The target was a bacterial N-formylglutamate amidohydrolase, taken as this sequence: MTQTKIDTLYYTLTRGDSPLVAAAIHNGHEVRHDLKDLFYLTPDERLRQENPYTGRWANLTDNQIIAYYSRFELDLNRPPEKAVYRKPEDAWGLQVWKEELPEEMVEESVGRYERFYKDVKQMLTKLVKDHGCLIVYDLHTYNHKPEGPEGKAADPDENPEVNIGTSNMNREKWAPVVEALTHSLSSYNYRGRHLDVRENVKFKGGHFVHWIHDLFGDDVCAMSISFKKFFMDEWTGEPDEIQVHEIKAALEQTTKPVLKALTEVCQV

The starting binder was a nanobody with this sequence: QLQLVESGGGLVQAGGSMRLSCAASGSVGGKAMGWHRQAPGKQRELVAAIFSDITSYDDSVKGRFTISRDNTKNTVYLQMNSLKVEDTAVYYCARKKPFEPGKAYWGQGTQVTVSS

The two are predicted to dock like this:
């Protein structure tokens, strides 16, 4: 089977012959040269709000969407009018920039954002035409130790190890797919235990999955899959390499049952 | 424009076997294809599906029916073994239309009648 690749400085899109797509749109930490000295946030402060290692998991399938640049340059999981953090209120109170960005620099970031979405639209449209239906894994991670690496973790009842987000999909139609994903992840023997996998507890989904469902309707089931950072130090960015590999293995185990469910749902 | 034409139906005694064919005017590789049936007085139901290398079956036909395809002939098959009277129905081949919610390409159907 032939793969097609779009490889830019900002992202790589790889299109193969599977009805499963994996996306890592907050994987990036790079920033373009003319922004480096304008950041008030340090690289480590940016990294804590980014999702490193998600790009390593995306090759679980032949179709991959991997971003390399920081959400603080252009946030691919926000609508275009909010894709650039300009003021602290845009970023949860964080002062991102030393001074407000010149409009020309904002326009450049928005232009790169628009190119990404144009290319992804073309990729997903081709896959829908070829297969009739698609599943998209929108891969993320999230913080749970606000008081530092040795501090108290956030309440696990409200912070599942894996959060499955199903916002704005036709949940009744896609139930077998969501259930196959959830069951497969929670049944995986994760180093002698089972992962705590729950739906819509912490997050329901961001702009990327909403945009997919708005554009493709019931032809695409996009699920955000958010791993709590139990496998890494969220403050330093240092991973447990064994756990990074084991999470990929857990995700790989989901593909057969999820595609079996898709086979049933992708009918009239 | 995709055309689907079923063939291979007819009369068969209970316990017998029959193979249905669905000839497509275009590629069947990498497509989600399904066999449906409609018994008299009942709603149409999916009985078998194939998508890539993955197959799925309704519980009432598991172990008795096998769906397959031949990409060189653009044809999808339904091998039906150990047939029962309750398998009597018109059998339809279908493929979901992309970008058109609730729409599918359907064949005209082929009658399968299982006599006791």

The site was formed mainly by two target helices, around V128 and T263, and nearby loops bearing P19, C133, D219 and V268. The nanobody's CDR1 lay beside target D130 and H131, its CDR2 along the T263 helix, and its CDR3 over V128, C133 and D219. Residues are numbered sequentially along each chain, not by an antibody scheme. All structures and binding effects described here were computed, not measured.

The first variant combined G34S in CDR1 with F51Y in CDR2. G34 had only grazed target Q267, whereas F51 had nestled among target P19, H131, L262, T263 and C266. The variant was a far poorer predicted binder than the start and could not be placed reliably on the target. A hydroxyl may have been unwelcome in that largely nonpolar pocket, or serine may have crowded position 34; the two effects were not separated.

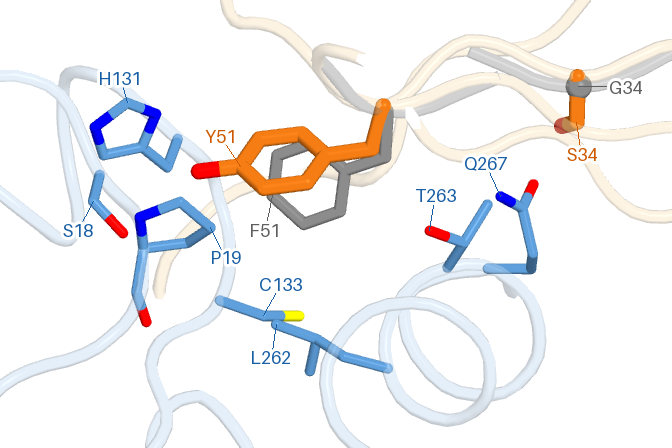
F51Y and G34S laid onto the earlier pose, with old side chains gray, new ones orange, and target residues including P19, H131, L262 and Q267 blue. The close-ups each come from a single predicted structure, whose polar contacts are dashed; the description keeps to bonds found in a majority of the models.

S56I in CDR2 was then paired with K97E in CDR3. S56 had rested against target E264 and hydrogen-bonded to it, while K97 had no consistent partner. By the score, this pair was far inferior to the start. No dependable pose emerged. Isoleucine cannot supply serine's side-chain hydrogen bond, although the charge reversal in CDR3 could also have been responsible.

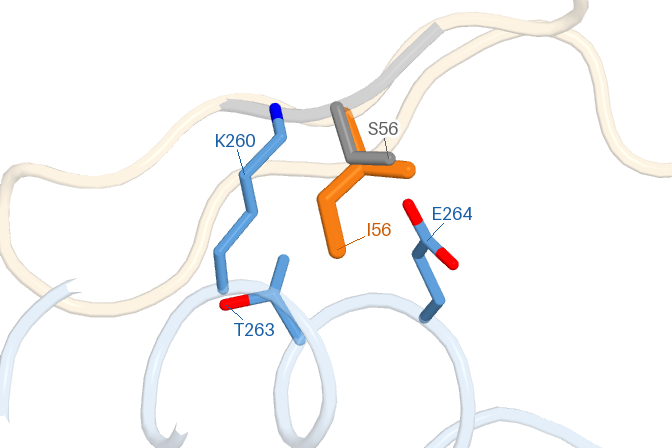
S56I laid onto the earlier pose, beside target K260, T263 and E264.

Another variant enlarged two alanines, through A49T in CDR2 and A104I in CDR3. A49 had lightly brushed target T263 and Q267, and A104 had sat against target V268. The result was a much poorer predicted binder than the start. Its position on the target was uncertain, and one or both branched side chains may have needed more room than was available.

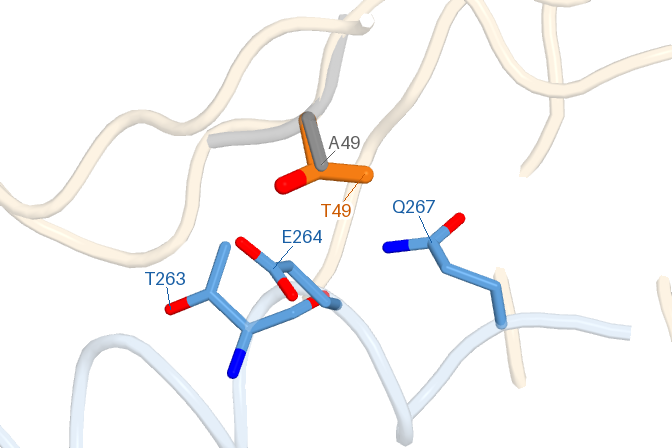
A49T superimposed on the earlier pose, with target T263, E264 and Q267.

G34L, made alone, replaced the CDR1 glycine that had skimmed target Q267. It was far inferior by the score, leaving the start as the running best. No convincing complex was modelled. Glycine probably mattered here for its small size or backbone freedom, despite making so little contact.

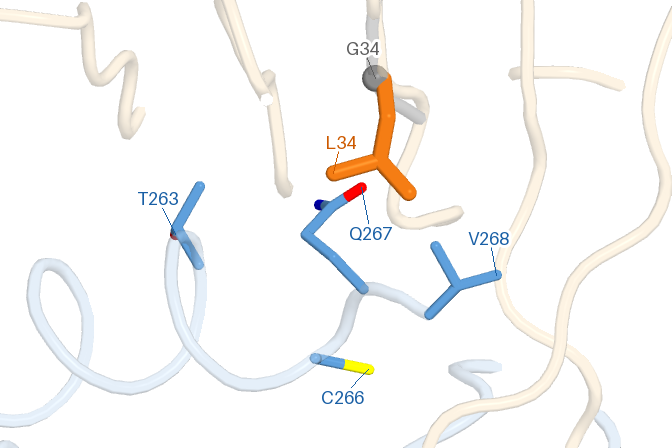
G34L laid onto the earlier pose, near target C266, Q267 and V268.

G29K altered another CDR1 glycine, one without any stable contact with the target. This variant was a better predicted binder and became the running best. The lysine just reached target D17 and D130, and binder A49 settled against target Q267. A positive charge near two aspartates plausibly helped, even without a defined salt bridge.

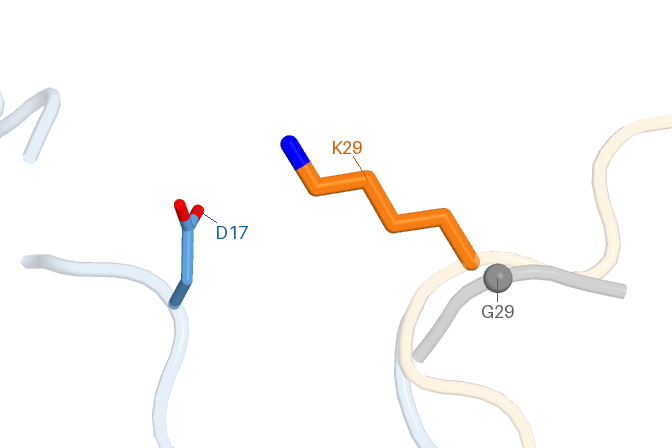
G29K shown with target D17.

With K29 carried forward, I50N changed a CDR2 residue that had made only marginal contact with target T263. The score placed it far below the running best. Asparagine kept that faint contact, but binder K31 lost a hydrogen bond to the backbone of target K129, binder A32 left target C266, and the backbone of binder T55 lost its bond to target K260. Such scattered losses suggested that the hydrophobic isoleucine had supported the shape of the binding loops.

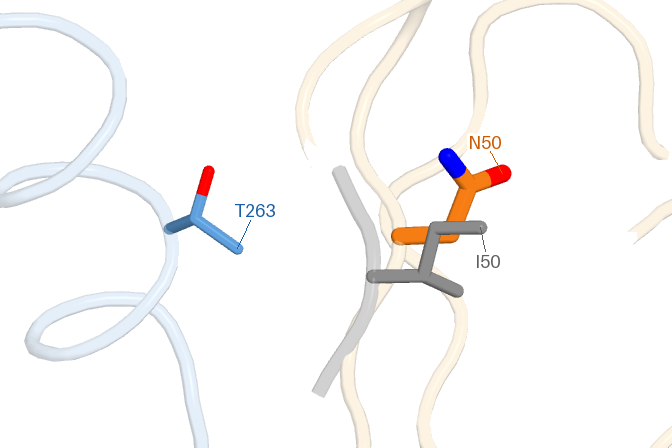
I50N shown with target T263.

F99W enlarged a CDR3 ring that had lain against target V128, K129 and F216, at a position whose backbone bonded to target D219. It gave a much poorer predicted binder, for which no trustworthy pose was found. The recess that held a phenyl ring may have been too tight for an indole.

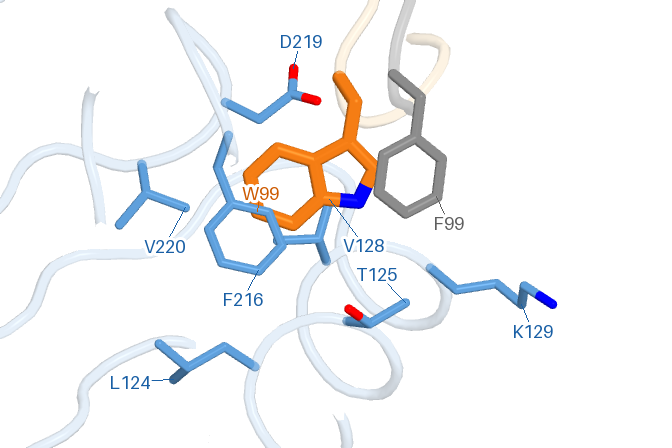
F99W laid onto the earlier pose, among target T125, V128, K129, F216 and D219.

Adjacent CDR2 residues were changed in F51I with S52G. F51 had occupied the pocket between target P19, H131 and the T263 helix, and S52 had glanced off P19. The variant was far superior by the score, and both changes were kept. I51 met the same partners as phenylalanine, while G52 made no steady contact. Binder S56 gained packing against target T263, and binder K96 against target G132, although binder K31 lost its bond to the backbone of target D130. A smaller pocket residue, a more flexible turn, or both may have let the nanobody sit closer.

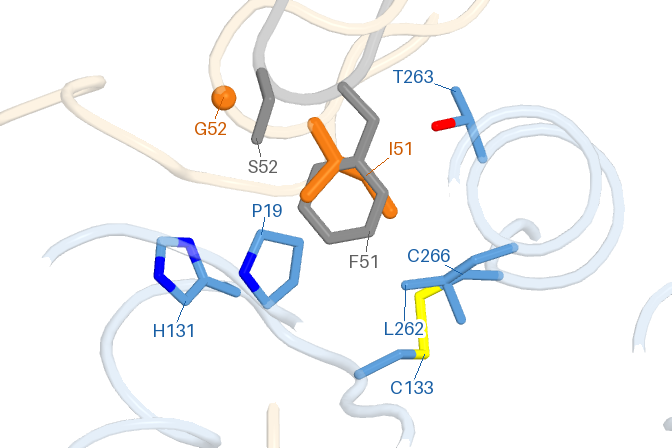
F51I and S52G with target P19, H131, L262, T263 and C266.

I51L and I54T followed, also in CDR2. I51 had filled the same pocket, and I54 had leaned on target P19 and L259. Together they made a better predicted binder, which became the running best. L51 kept the pocket contacts except target C266, and T54 lay against target L259 and K260. The contacts did not clearly explain the gain, and neither change could be credited alone.

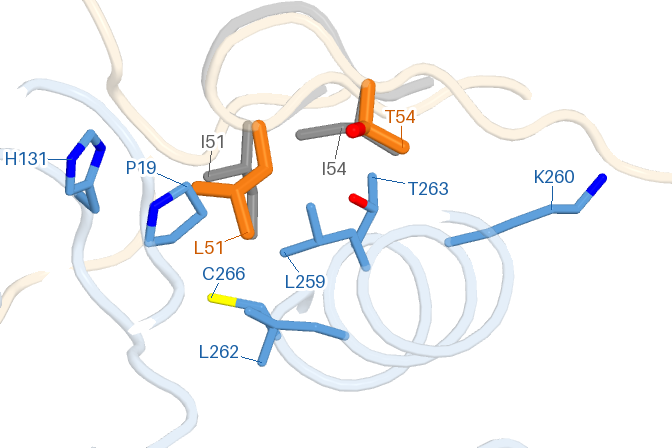
I51L and I54T with target P19, H131, L259, K260, L262 and T263.

In CDR1, K31H was combined with A32L. K31 had bonded to the backbone of target K129 and touched D130, while A32 had shared a backbone hydrogen bond with target H131. This variant was inferior by the score to the running best. H31 bonded instead to the backbone of target D130, and L32 kept its backbone bond and reached target C266, but binder A49 no longer packed against target Q267. Removing a positive charge beside an aspartate, or adding bulk at position 32, may have outweighed the new contact.

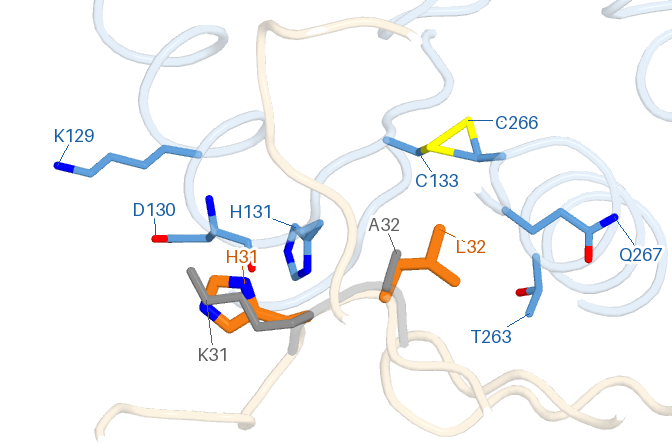
K31H and A32L with target K129, D130, H131 and C266.

L51Y and T55N were tried together in CDR2. L51 had contacted target P19, H131, L262 and T263, and T55 had lain at the fringe of target K260 and T263. A far poorer predicted binder resulted, with no reliable placement. Both variants containing Y51 had thus fared badly, consistent with a pocket unsuited to a large ring with a polar tip, though each carried a second change.

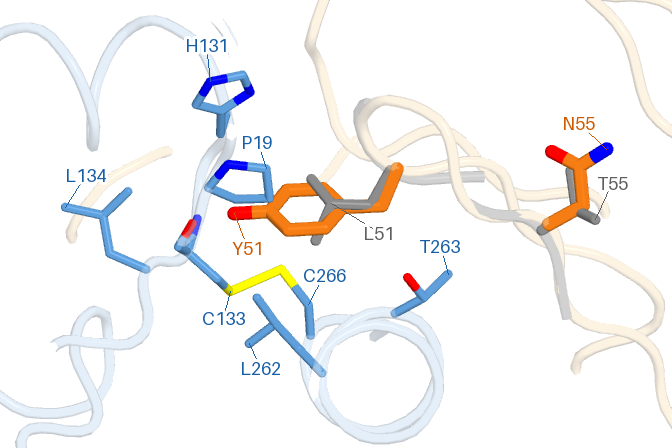
L51Y and T55N superimposed on the earlier pose, with target P19, H131, L262 and T263.

T54L in CDR2 was joined by G102V in CDR3. T54 had rested on target L259 and K260, and G102 had scarcely reached target V268. The combination was far inferior by the score. L54 retained only L259, and V102 had no lasting contact. Binder K96, P98 and A104 lost their packing against target C133, K129 and V268, respectively, although P98 gained target G132. These shifts suggested that valine had distorted CDR3, but a cost from leucine could not be excluded.

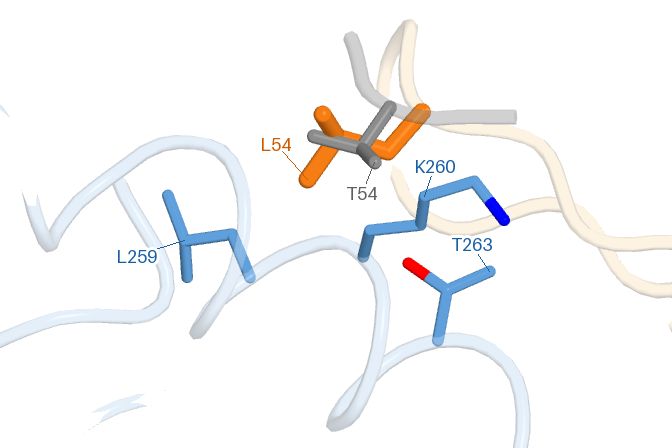
T54L beside target L259, K260 and T263.

G34N and G102D replaced the CDR1 and CDR3 glycines that had brushed target Q267 and V268, respectively. Compared with the running best, this was a much poorer predicted binder. N34 packed against Q267 and bonded to the backbone of V268, while D102 found no steady partner and binder A49 lost its packing on Q267. The added contacts did not account for the result. As in the other variants at these positions, glycine's compactness or flexibility may have mattered more.

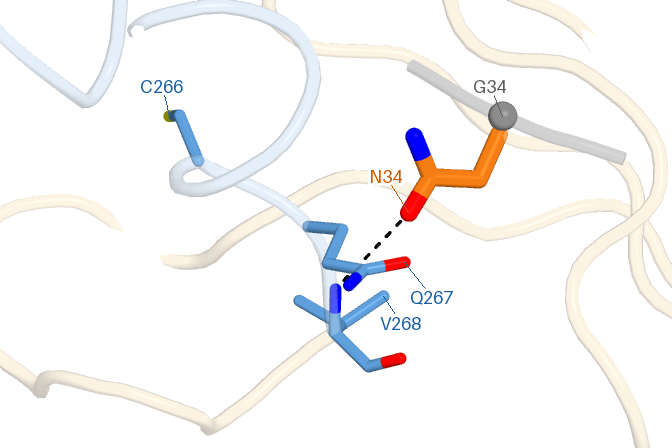
G34N with target C266, Q267 and V268.

K96F and A104V both lay in CDR3. K96 had formed a salt bridge with target D219, bonded to the backbone of target G132, and lain against G132, C133 and C266; A104 had touched target V268. By the score, the variant was far inferior. The nanobody adopted a different pose, with F96 against target E241 and V104 lacking stable contact. Loss of the lysine's polar interactions was a likely cause, although the other variant with a larger residue at 104 had also fared badly.

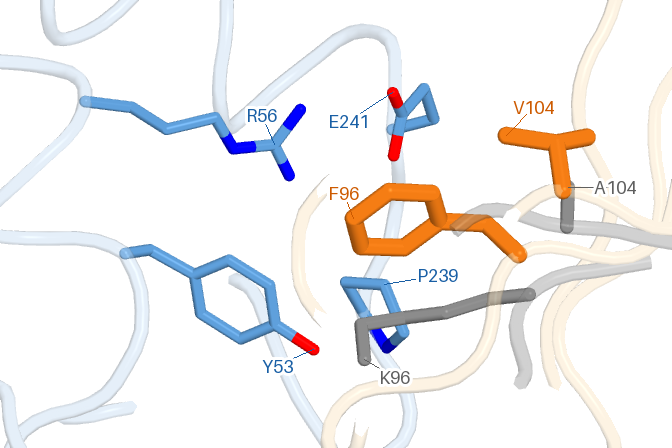
K96F and A104V with the old binder laid onto the new pose, near target Y53, R56, P239 and E241.

The best design overall carried G29K, F51L, S52G and I54T, and was a far better predicted binder than the start, with a confidently modelled interface. Its sequence was: QLQLVESGGGLVQAGGSMRLSCAASGSVKGKAMGWHRQAPGKQRELVAAILGDTTSYDDSVKGRFTISRDNTKNTVYLQMNSLKVEDTAVYYCARKKPFEPGKAYWGQGTQVTVSS

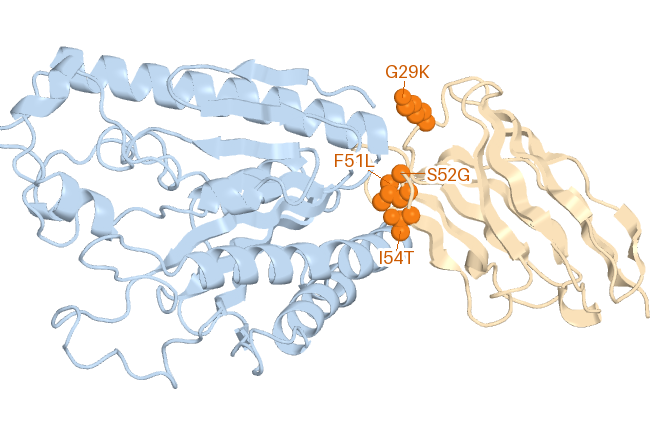
The whole final complex, with the target pale blue, the binder pale orange and side chains differing from the start as orange spheres.

For this target, the predictions favored an aliphatic residue, leucine or isoleucine, at binder position 51, in the pocket formed by target P19, H131, L262 and T263. They favored phenylalanine at 99 against target V128 and F216, and lysine at 29 near target D17 and D130. On the less direct evidence of paired changes, they also favored lysine at 96 for target D219, serine at 56 for target E264, glycine at 52 and threonine at 54. Around these contacts, the preferred binder kept I50 hydrophobic and G34, A49, G102 and A104 small. The clearest changes to avoid were G34L, I50N and F99W, each tested alone, while tyrosine at 51 and added bulk at 102 or 104 appeared only in much poorer predicted binders.